# Side-chain changes in a nanobody against a ParB/Sulfiredoxin domain protein

The target was a ParB/Sulfiredoxin domain-containing protein from unclassified Candidatus Altiarchaeales.

Target sequence: MVGERKMKTKKDYIPSPEHFKNLTIFREYPGAFIPKDKVPIDKIKISKKHLDFPNPVDEEEVSYIVNDFCLEGWEPIMIDKDYFLTDGQHRLEAAKRIGLKYIDVIIDNTEQFIQK

Starting nanobody, numbered sequentially along the chain: EVQLQASGGGFVQPGGSLRLSCAASGYTRIPLVMGWFRQAPGKEREFVSAINVVGSGSTYYADSVKGRFTISRDNSKNTVYLQMNSLRAEDTATYYCAPSHKLLGPYYPEEYDYWGQGTQVTVSS

A model of the two together, with the target as the first chain:
Amino acid sequence: MVGERKMKTKKDYIPSPEHFKNLTIFREYPGAFIPKDKVPIDKIKISKKHLDFPNPVDEEEVSYIVNDFCLEGWEPIMIDKDYFLTDGQHRLEAAKRIGLKYIDVIIDNTEQFIQK
Amino acid sequence: EVQLQASGGGFVQPGGSLRLSCAASGYTRIPLVMGWFRQAPGKEREFVSAINVVGSGSTYYADSVKGRFTISRDNSKNTVYLQMNSLRAEDTATYYCAPSHKLLGPYYPEEYDYWGQGTQVTVSS
Repeated sequence: MVGERKMKTKKDYIPSPEHFKNLTIFREYPGAFIPKDKVPIDKIKISKKHLDFPNPVDEEEVSYIVNDFCLEGWEPIMIDKDYFLTDGQHRLEAAKRIGLKYIDVIIDNTEQFIQK
Repeated sequence: EVQLQASGGGFVQPGGSLRLSCAASGYTRIPLVMGWFRQAPGKEREFVSAINVVGSGSTYYADSVKGRFTISRDNSKNTVYLQMNSLRAEDTATYYCAPSHKLLGPYYPEEYDYWGQGTQVTVSS
């Protein structure tokens, strides 16, 4: 068993590039998508509805992110206001395997936005 | 008002290709998912493909189209495409695109907010 002290790096947090936090659709709907940096991973919940999807975490995709890490693709995950994961299951799992304690998120606040 | 325009349908021989486009505007709720469904005469509307238009851009496919169809989006044009390759007679249907304001449940037609007129795809020799 490889001990924690033999890990390549002991980073707690890898910031997502800023351009992912200011996408065109986010600017079109101010306040509907709320970036929040450095959210504790242990506060993020996974609902039963998300677990029941026929698109579960793919081990190969997670391993690819971990072993061939690319900052250019390190997008924030999405959660709702109650901290339930809504998008980004592979990156969340990869973050846990890397040993991160924090991850950047976009909070989905769109339930309060109805346009005419 | 909501406007959904699915286009790109047509007649094609088996083994051929078509590219469908879906342009949408006037949403009452912010669209988070765009989905493609199809319906042949006498059959129920069935899921084909979907894409999250925010976040990671996760894609979803029905088993019957995996490896042959590719869904994509153009963030600058608010347009979603369905590239349909290796077409077969059983792919003949009216293809509909629809937006959803929910990220979870892309396979379920009841999660989609509006339905347009669709575009006809006919695969025949």

All structures and binding effects here are a model's predictions, and none was measured.

## Design 1: G55H and S58Y

With G55H and S58Y, both in CDR2, predicted affinity improved over the starting design. Gly55 had only grazed the target, whereas histidine lay against target Phe20, Leu23 and Glu75 and hydrogen-bonded to Glu75. Tyr58 traded serine's hydrogen bond to target Asp87 for contact with target His90. The added ring surface may have outweighed that loss and weaker anchoring by binder Val54 and Ser56. Both changes were kept, though neither was tested alone.

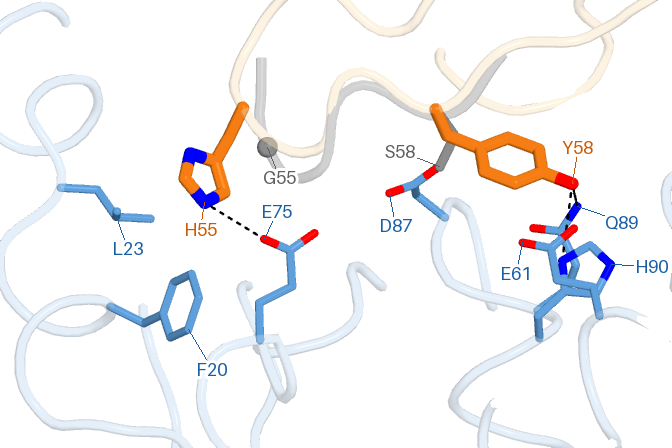
G55H and S58Y near target Phe20, Leu23, Glu75 and His90, with the old binder overlaid on the new pose (old side chains gray, new orange, target residues blue). Each close-up shows one of several predicted models, with close polar atoms joined by dashes; only those that persist from model to model count as bonds in the text.

## Design 2: R29M and H55W

The R29M and H55W variant underperformed the best design so far in predicted binding. CDR1 position 29 only brushed the target's C-terminal end with either side chain. Trp55 reached more of the target, including Ile25, Met78 and Ile106, but lacked histidine's hydrogen bond to Glu75. More contact did not help this pair, though either change could have been responsible.

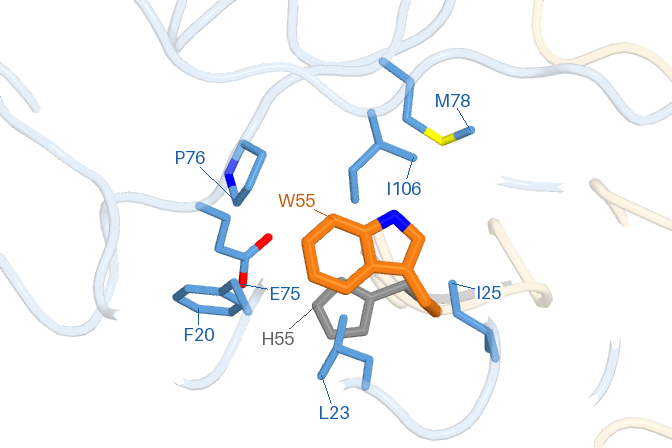
H55W among target Phe20, Leu23, Ile25, Glu75, Met78 and Ile106.

## Design 3: G105N

Introducing G105N in CDR3 lowered predicted binding. Like glycine, asparagine made only glancing contacts, here with target Lys49, Asp52, Phe53 and Pro54. Binder Tyr108 gained a hydrogen bond to the backbone of target Phe53, but binder Leu104 and Pro106 lost contact with that residue. In this loop context, asparagine seemed to unsettle its neighbors without securing a hold itself.

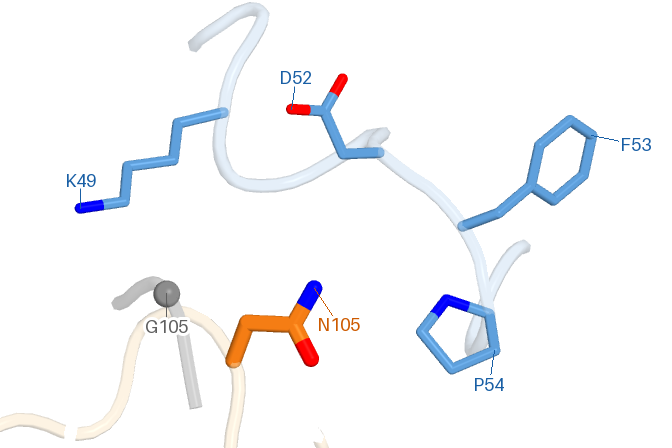
G105N beside target Lys49, Asp52, Phe53 and Pro54.

## Design 4: L104D

What L104D produced was weaker predicted binding. This CDR3 leucine had rested against target His50 and Phe53, while aspartate contacted only Lys49 and formed no salt bridge. A nonpolar side chain probably suited those rings better than a short, charged one that is costly to strip of water.

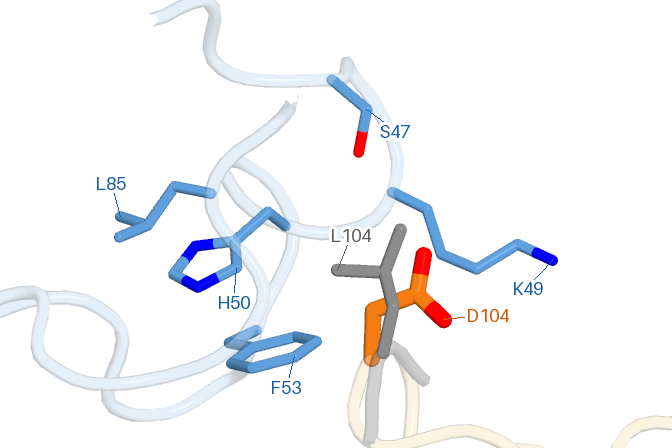
L104D near target Lys49, His50 and Phe53.

## Design 5: Y107V

Y107V gave predicted affinity about level with the best design so far. In CDR3, valine kept tyrosine's contact with target Pro54 but lost Phe53, while binder framework residue Tyr60 picked up target Phe53 and Asn55. The ring at 107 therefore looked dispensable, but the change was not kept.

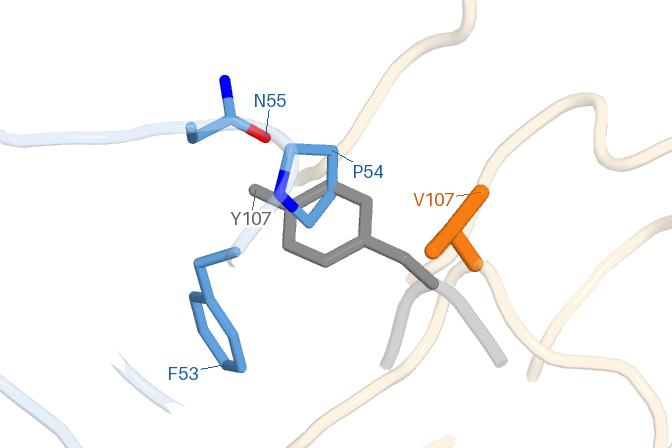
Y107V beside target Phe53, Pro54 and Asn55.

## Design 6: L104P and Y107D

Incorporating L104P and Y107D reduced predicted affinity. The original residues had covered target His50, Phe53 and Pro54, but the variant could not be placed reliably, leaving its contacts unknown. Proline may have constrained CDR3, or aspartate may have been poorly suited to that largely nonpolar surface.

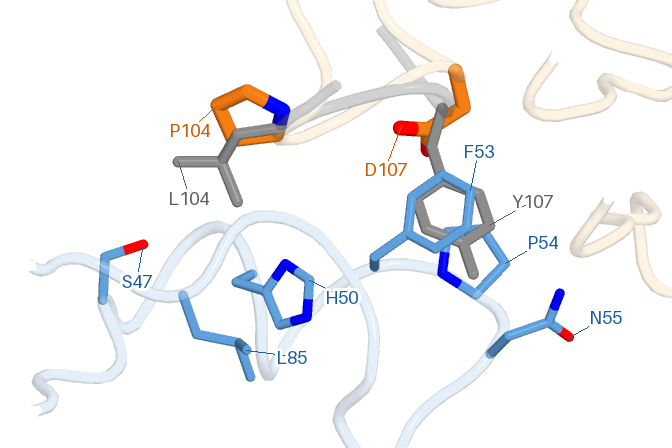
L104P and Y107D with target His50, Phe53 and Pro54.

## Design 7: Y108R

With Y108R, predicted affinity fell below that of the best design so far. The CDR3 tyrosine had lain against target Lys49. Arginine instead formed a salt bridge with target Asp52, and binder Leu104 lost target Phe53. An exposed salt bridge often yields little, and a positive charge near Lys49 may have added a cost.

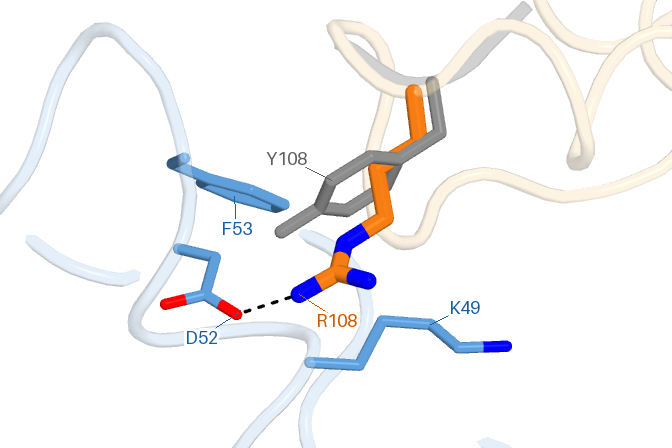
Y108R near target Lys49, Asp52 and Phe53.

## Design 8: R29F and S56K

The R29F and S56K variant fell far short of the best design so far in predicted binding. Binder Arg29 had only skimmed target Ile114 and Gln115, whereas Ser56 in CDR2 had hydrogen-bonded to target Asp87. Losing that short polar link was a plausible cause, but the variant's placement was too uncertain to confirm it or to clear R29F.

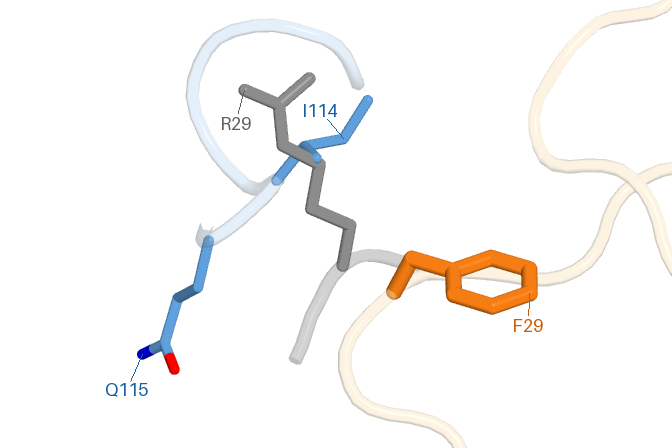
R29F beside target Ile114 and Gln115.

## Design 9: H55L and S56R

Introducing H55L and S56R sharply lowered predicted binding, and no dependable arrangement of the complex emerged. Leucine could not reproduce histidine's hydrogen bond to target Glu75. Arginine could in principle pair with target Asp87, but may have been too long for serine's place. The two effects could not be separated.

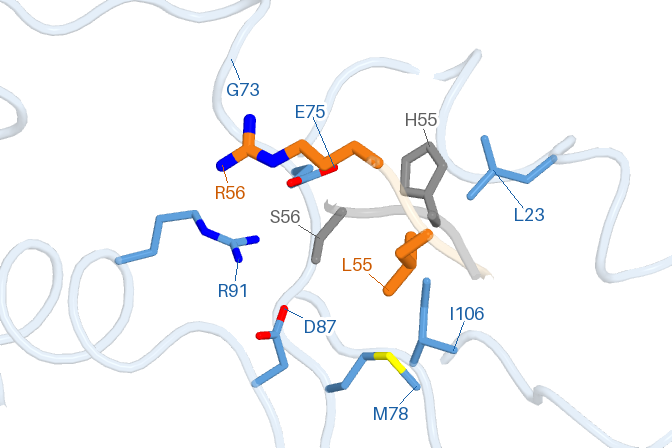
H55L and S56R with target Leu23, Glu75, Asp87 and Arg91.

## Design 10: P106V

P106V left predicted binding essentially unaltered. Proline in CDR3 had touched target Phe53, while valine found no lasting partner, and binder Leu104 also lost Phe53. These particular contacts apparently contributed little. The change was not carried forward.

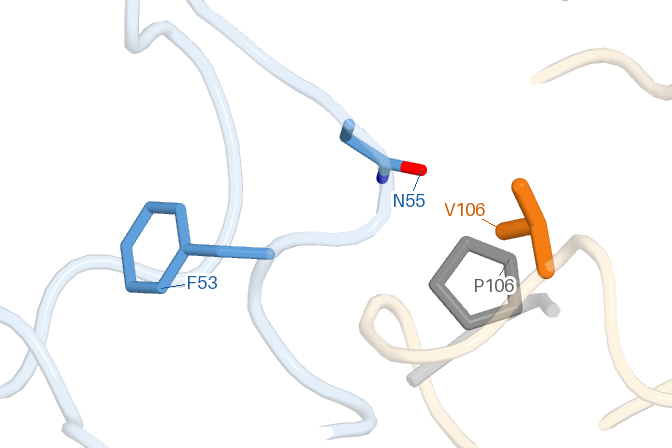
P106V near target Phe53 and Asn55.

## Design 11: L104N and G105D

L104N with G105D brought a loss in predicted affinity. Asp105 gained a salt bridge to target Lys49 and contact with Phe53, while Asn104 kept Phe53 but lost His50. As with L104D, a polar replacement for leucine accompanied the loss of His50, although G105D may have shared the blame.

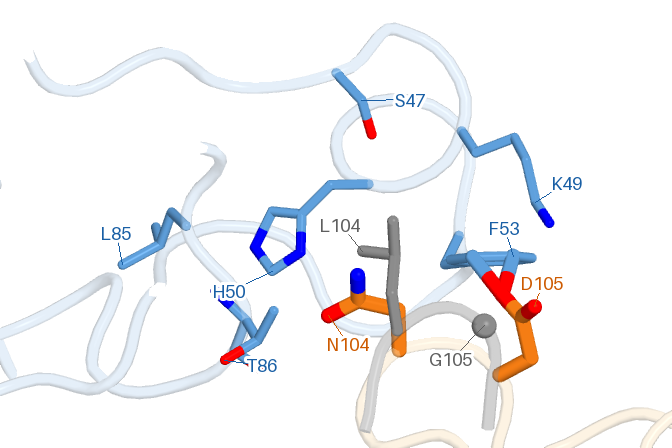
L104N and G105D beside target Lys49, His50 and Phe53.

## Design 12: S56F and P106S

Incorporating S56F and P106S greatly reduced predicted affinity, and the model could not settle on a binding position. Phenylalanine had no way to replace serine's hydrogen bond to target Asp87. Since position 106 had tolerated valine and the loss of its target Phe53 contact, S56F was the likelier cause, though it was not tested alone.

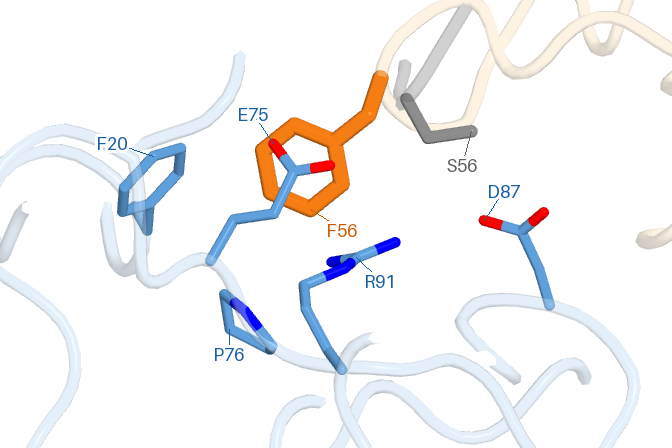
S56F near target Glu75, Asp87 and Arg91, with the variant overlaid on the earlier design's pose.

## Design 13: E111D

With E111D, predicted affinity improved over the best design so far. Both acids at this CDR3 position formed a salt bridge with target Lys49, and glutamate had also lain against it. The contacts did not explain the gain, though a shorter side chain may lose less freedom on pairing. The change was kept.

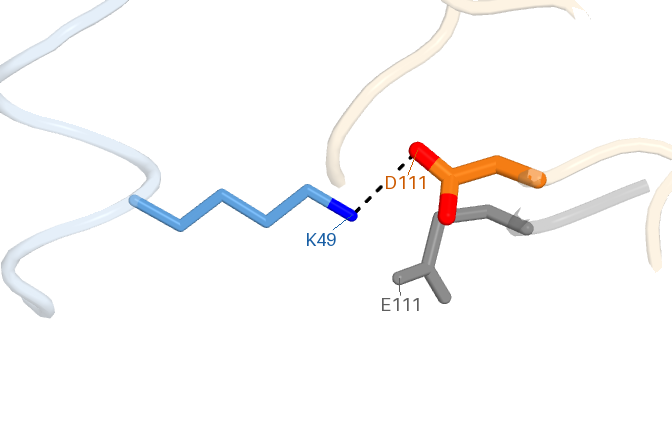
E111D beside target Lys49.

## Design 14: G105N and Y107G

The G105N and Y107G variant outperformed the best design so far in predicted binding. Unlike glycine, Asn105 sat against target Lys49 and hydrogen-bonded to the backbone of Lys49 and Asp52. Gly107 gave up tyrosine's contacts with target Phe53, Pro54 and Asn55, only grazing Pro54, but binder framework residues Phe47 and Tyr60 took up Pro54 and Asn55.

G105N had scored poorly by itself, so removing the ring may have let CDR3 settle where asparagine could bond. Asp111 was also now present, and Y107G was never tried alone. Both changes were kept.

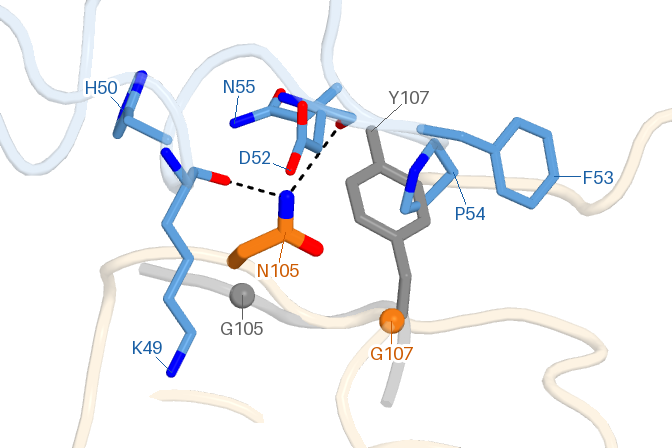
G105N and Y107G along target Lys49, Asp52, Phe53, Pro54 and Asn55.

## Design 15: L32I

Introducing L32I in CDR1 lowered predicted binding. Both isomers contacted target Phe33. Elsewhere, binder Leu103 lost target Met78, despite new contacts from binder Arg29 and Tyr108. Branching nearer the backbone may have shifted the nonpolar fit, but the contacts gave no clear answer.

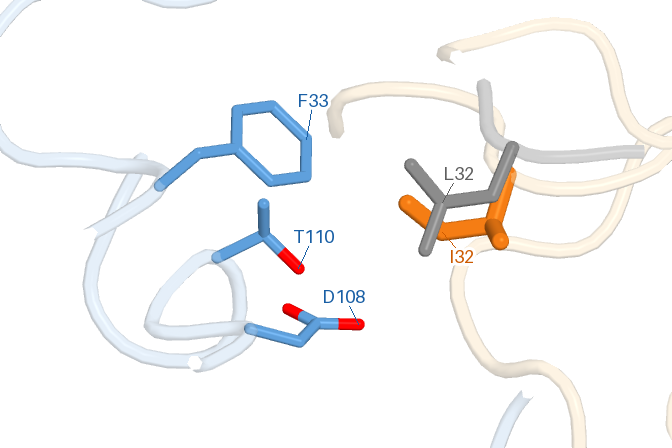
L32I near target Phe33, Asp108 and Thr110.

## Design 16: Y58V

What Y58V produced was much weaker predicted binding. By this stage, binder Tyr58 lay against target Glu61 and hydrogen-bonded to it. Valine, shorter and lacking a hydroxyl, held no persistent contact. This single change suggested that tyrosine's reach and polar tip were an important anchor.

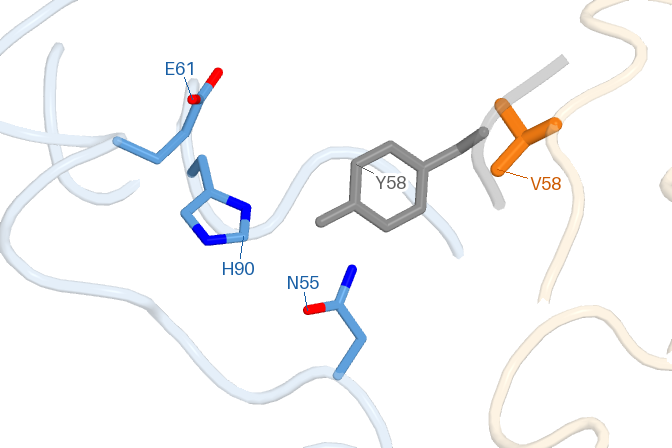
Y58V with target Asn55, Glu61 and His90.

## Design 17: K102N

K102N brought a large loss in predicted affinity. This CDR3 lysine had no stable target partner, and asparagine merely brushed target His50, Leu85 and Thr86. Yet binder Phe47 lost target Pro54, Tyr58 lost its hydrogen bond to target Glu61, and Leu104 lost target Lys49. Lysine may have supported the loop's shape or the overall binding orientation indirectly.

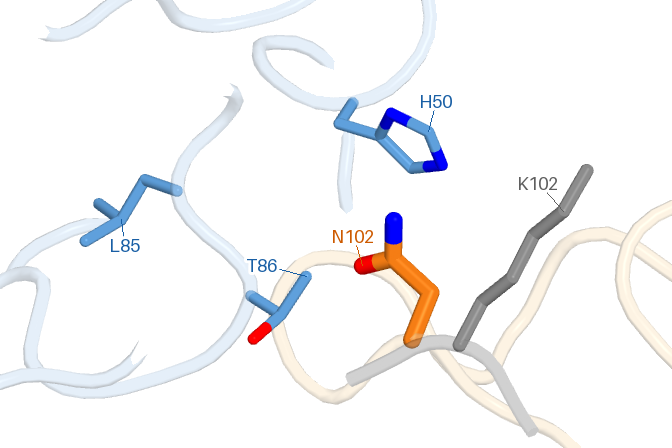
K102N near target His50, Leu85 and Thr86, with the old binder overlaid on the new pose.

## The final design

Design 14 was the best overall, carrying G55H, S58Y, G105N, Y107G and E111D. Its predicted binding was far better than that of the start, with moderate confidence in the modelled interface.

Final sequence: EVQLQASGGGFVQPGGSLRLSCAASGYTRIPLVMGWFRQAPGKEREFVSAINVVHSGYTYYADSVKGRFTISRDNSKNTVYLQMNSLRAEDTATYYCAPSHKLLNPGYPEDYDYWGQGTQVTVSS

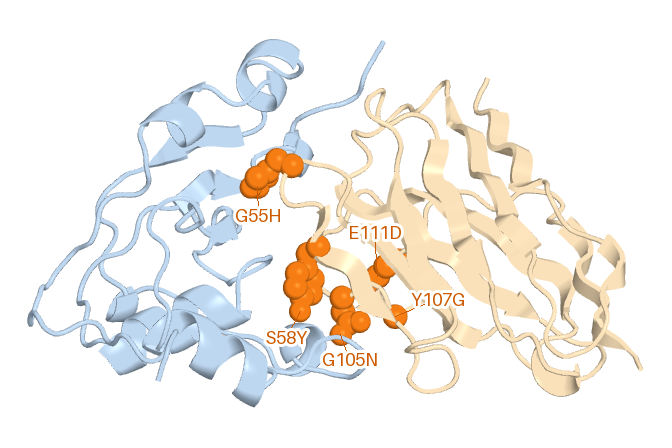
The final complex, with the target pale blue, the binder pale orange and side chains that differ from the start as orange spheres.

## What this target wants from a binder

The predictions favored nonpolar binder residues against the target's hydrophobic surface: Ile30 at Tyr29 and Phe113, Leu32 at Phe33, Val54 at Ile25 and Phe33, and Leu103 at Met78. Of these, only Leu32 was varied, and even its isomer did worse. In CDR2, they favored histidine at 55, finally against target Leu23 and Met78, and tyrosine at 58 to reach target Glu61.

Around target Lys49, the preferred CDR3 offered leucine at 104, tyrosine at 108 and aspartate at 111. Asparagine at 105 bonded to the target backbone there, but was favored only in a design with glycine at 107. Positions 106 and 107 each tolerated valine.

The predictions argued against polar replacements for binder Leu104, arginine at 108 and valine at 58. Bulky residues at 56 also looked risky, although each came with a second change. They also favored keeping binder Lys102, whose replacement was costly even though it made no lasting contact with the target.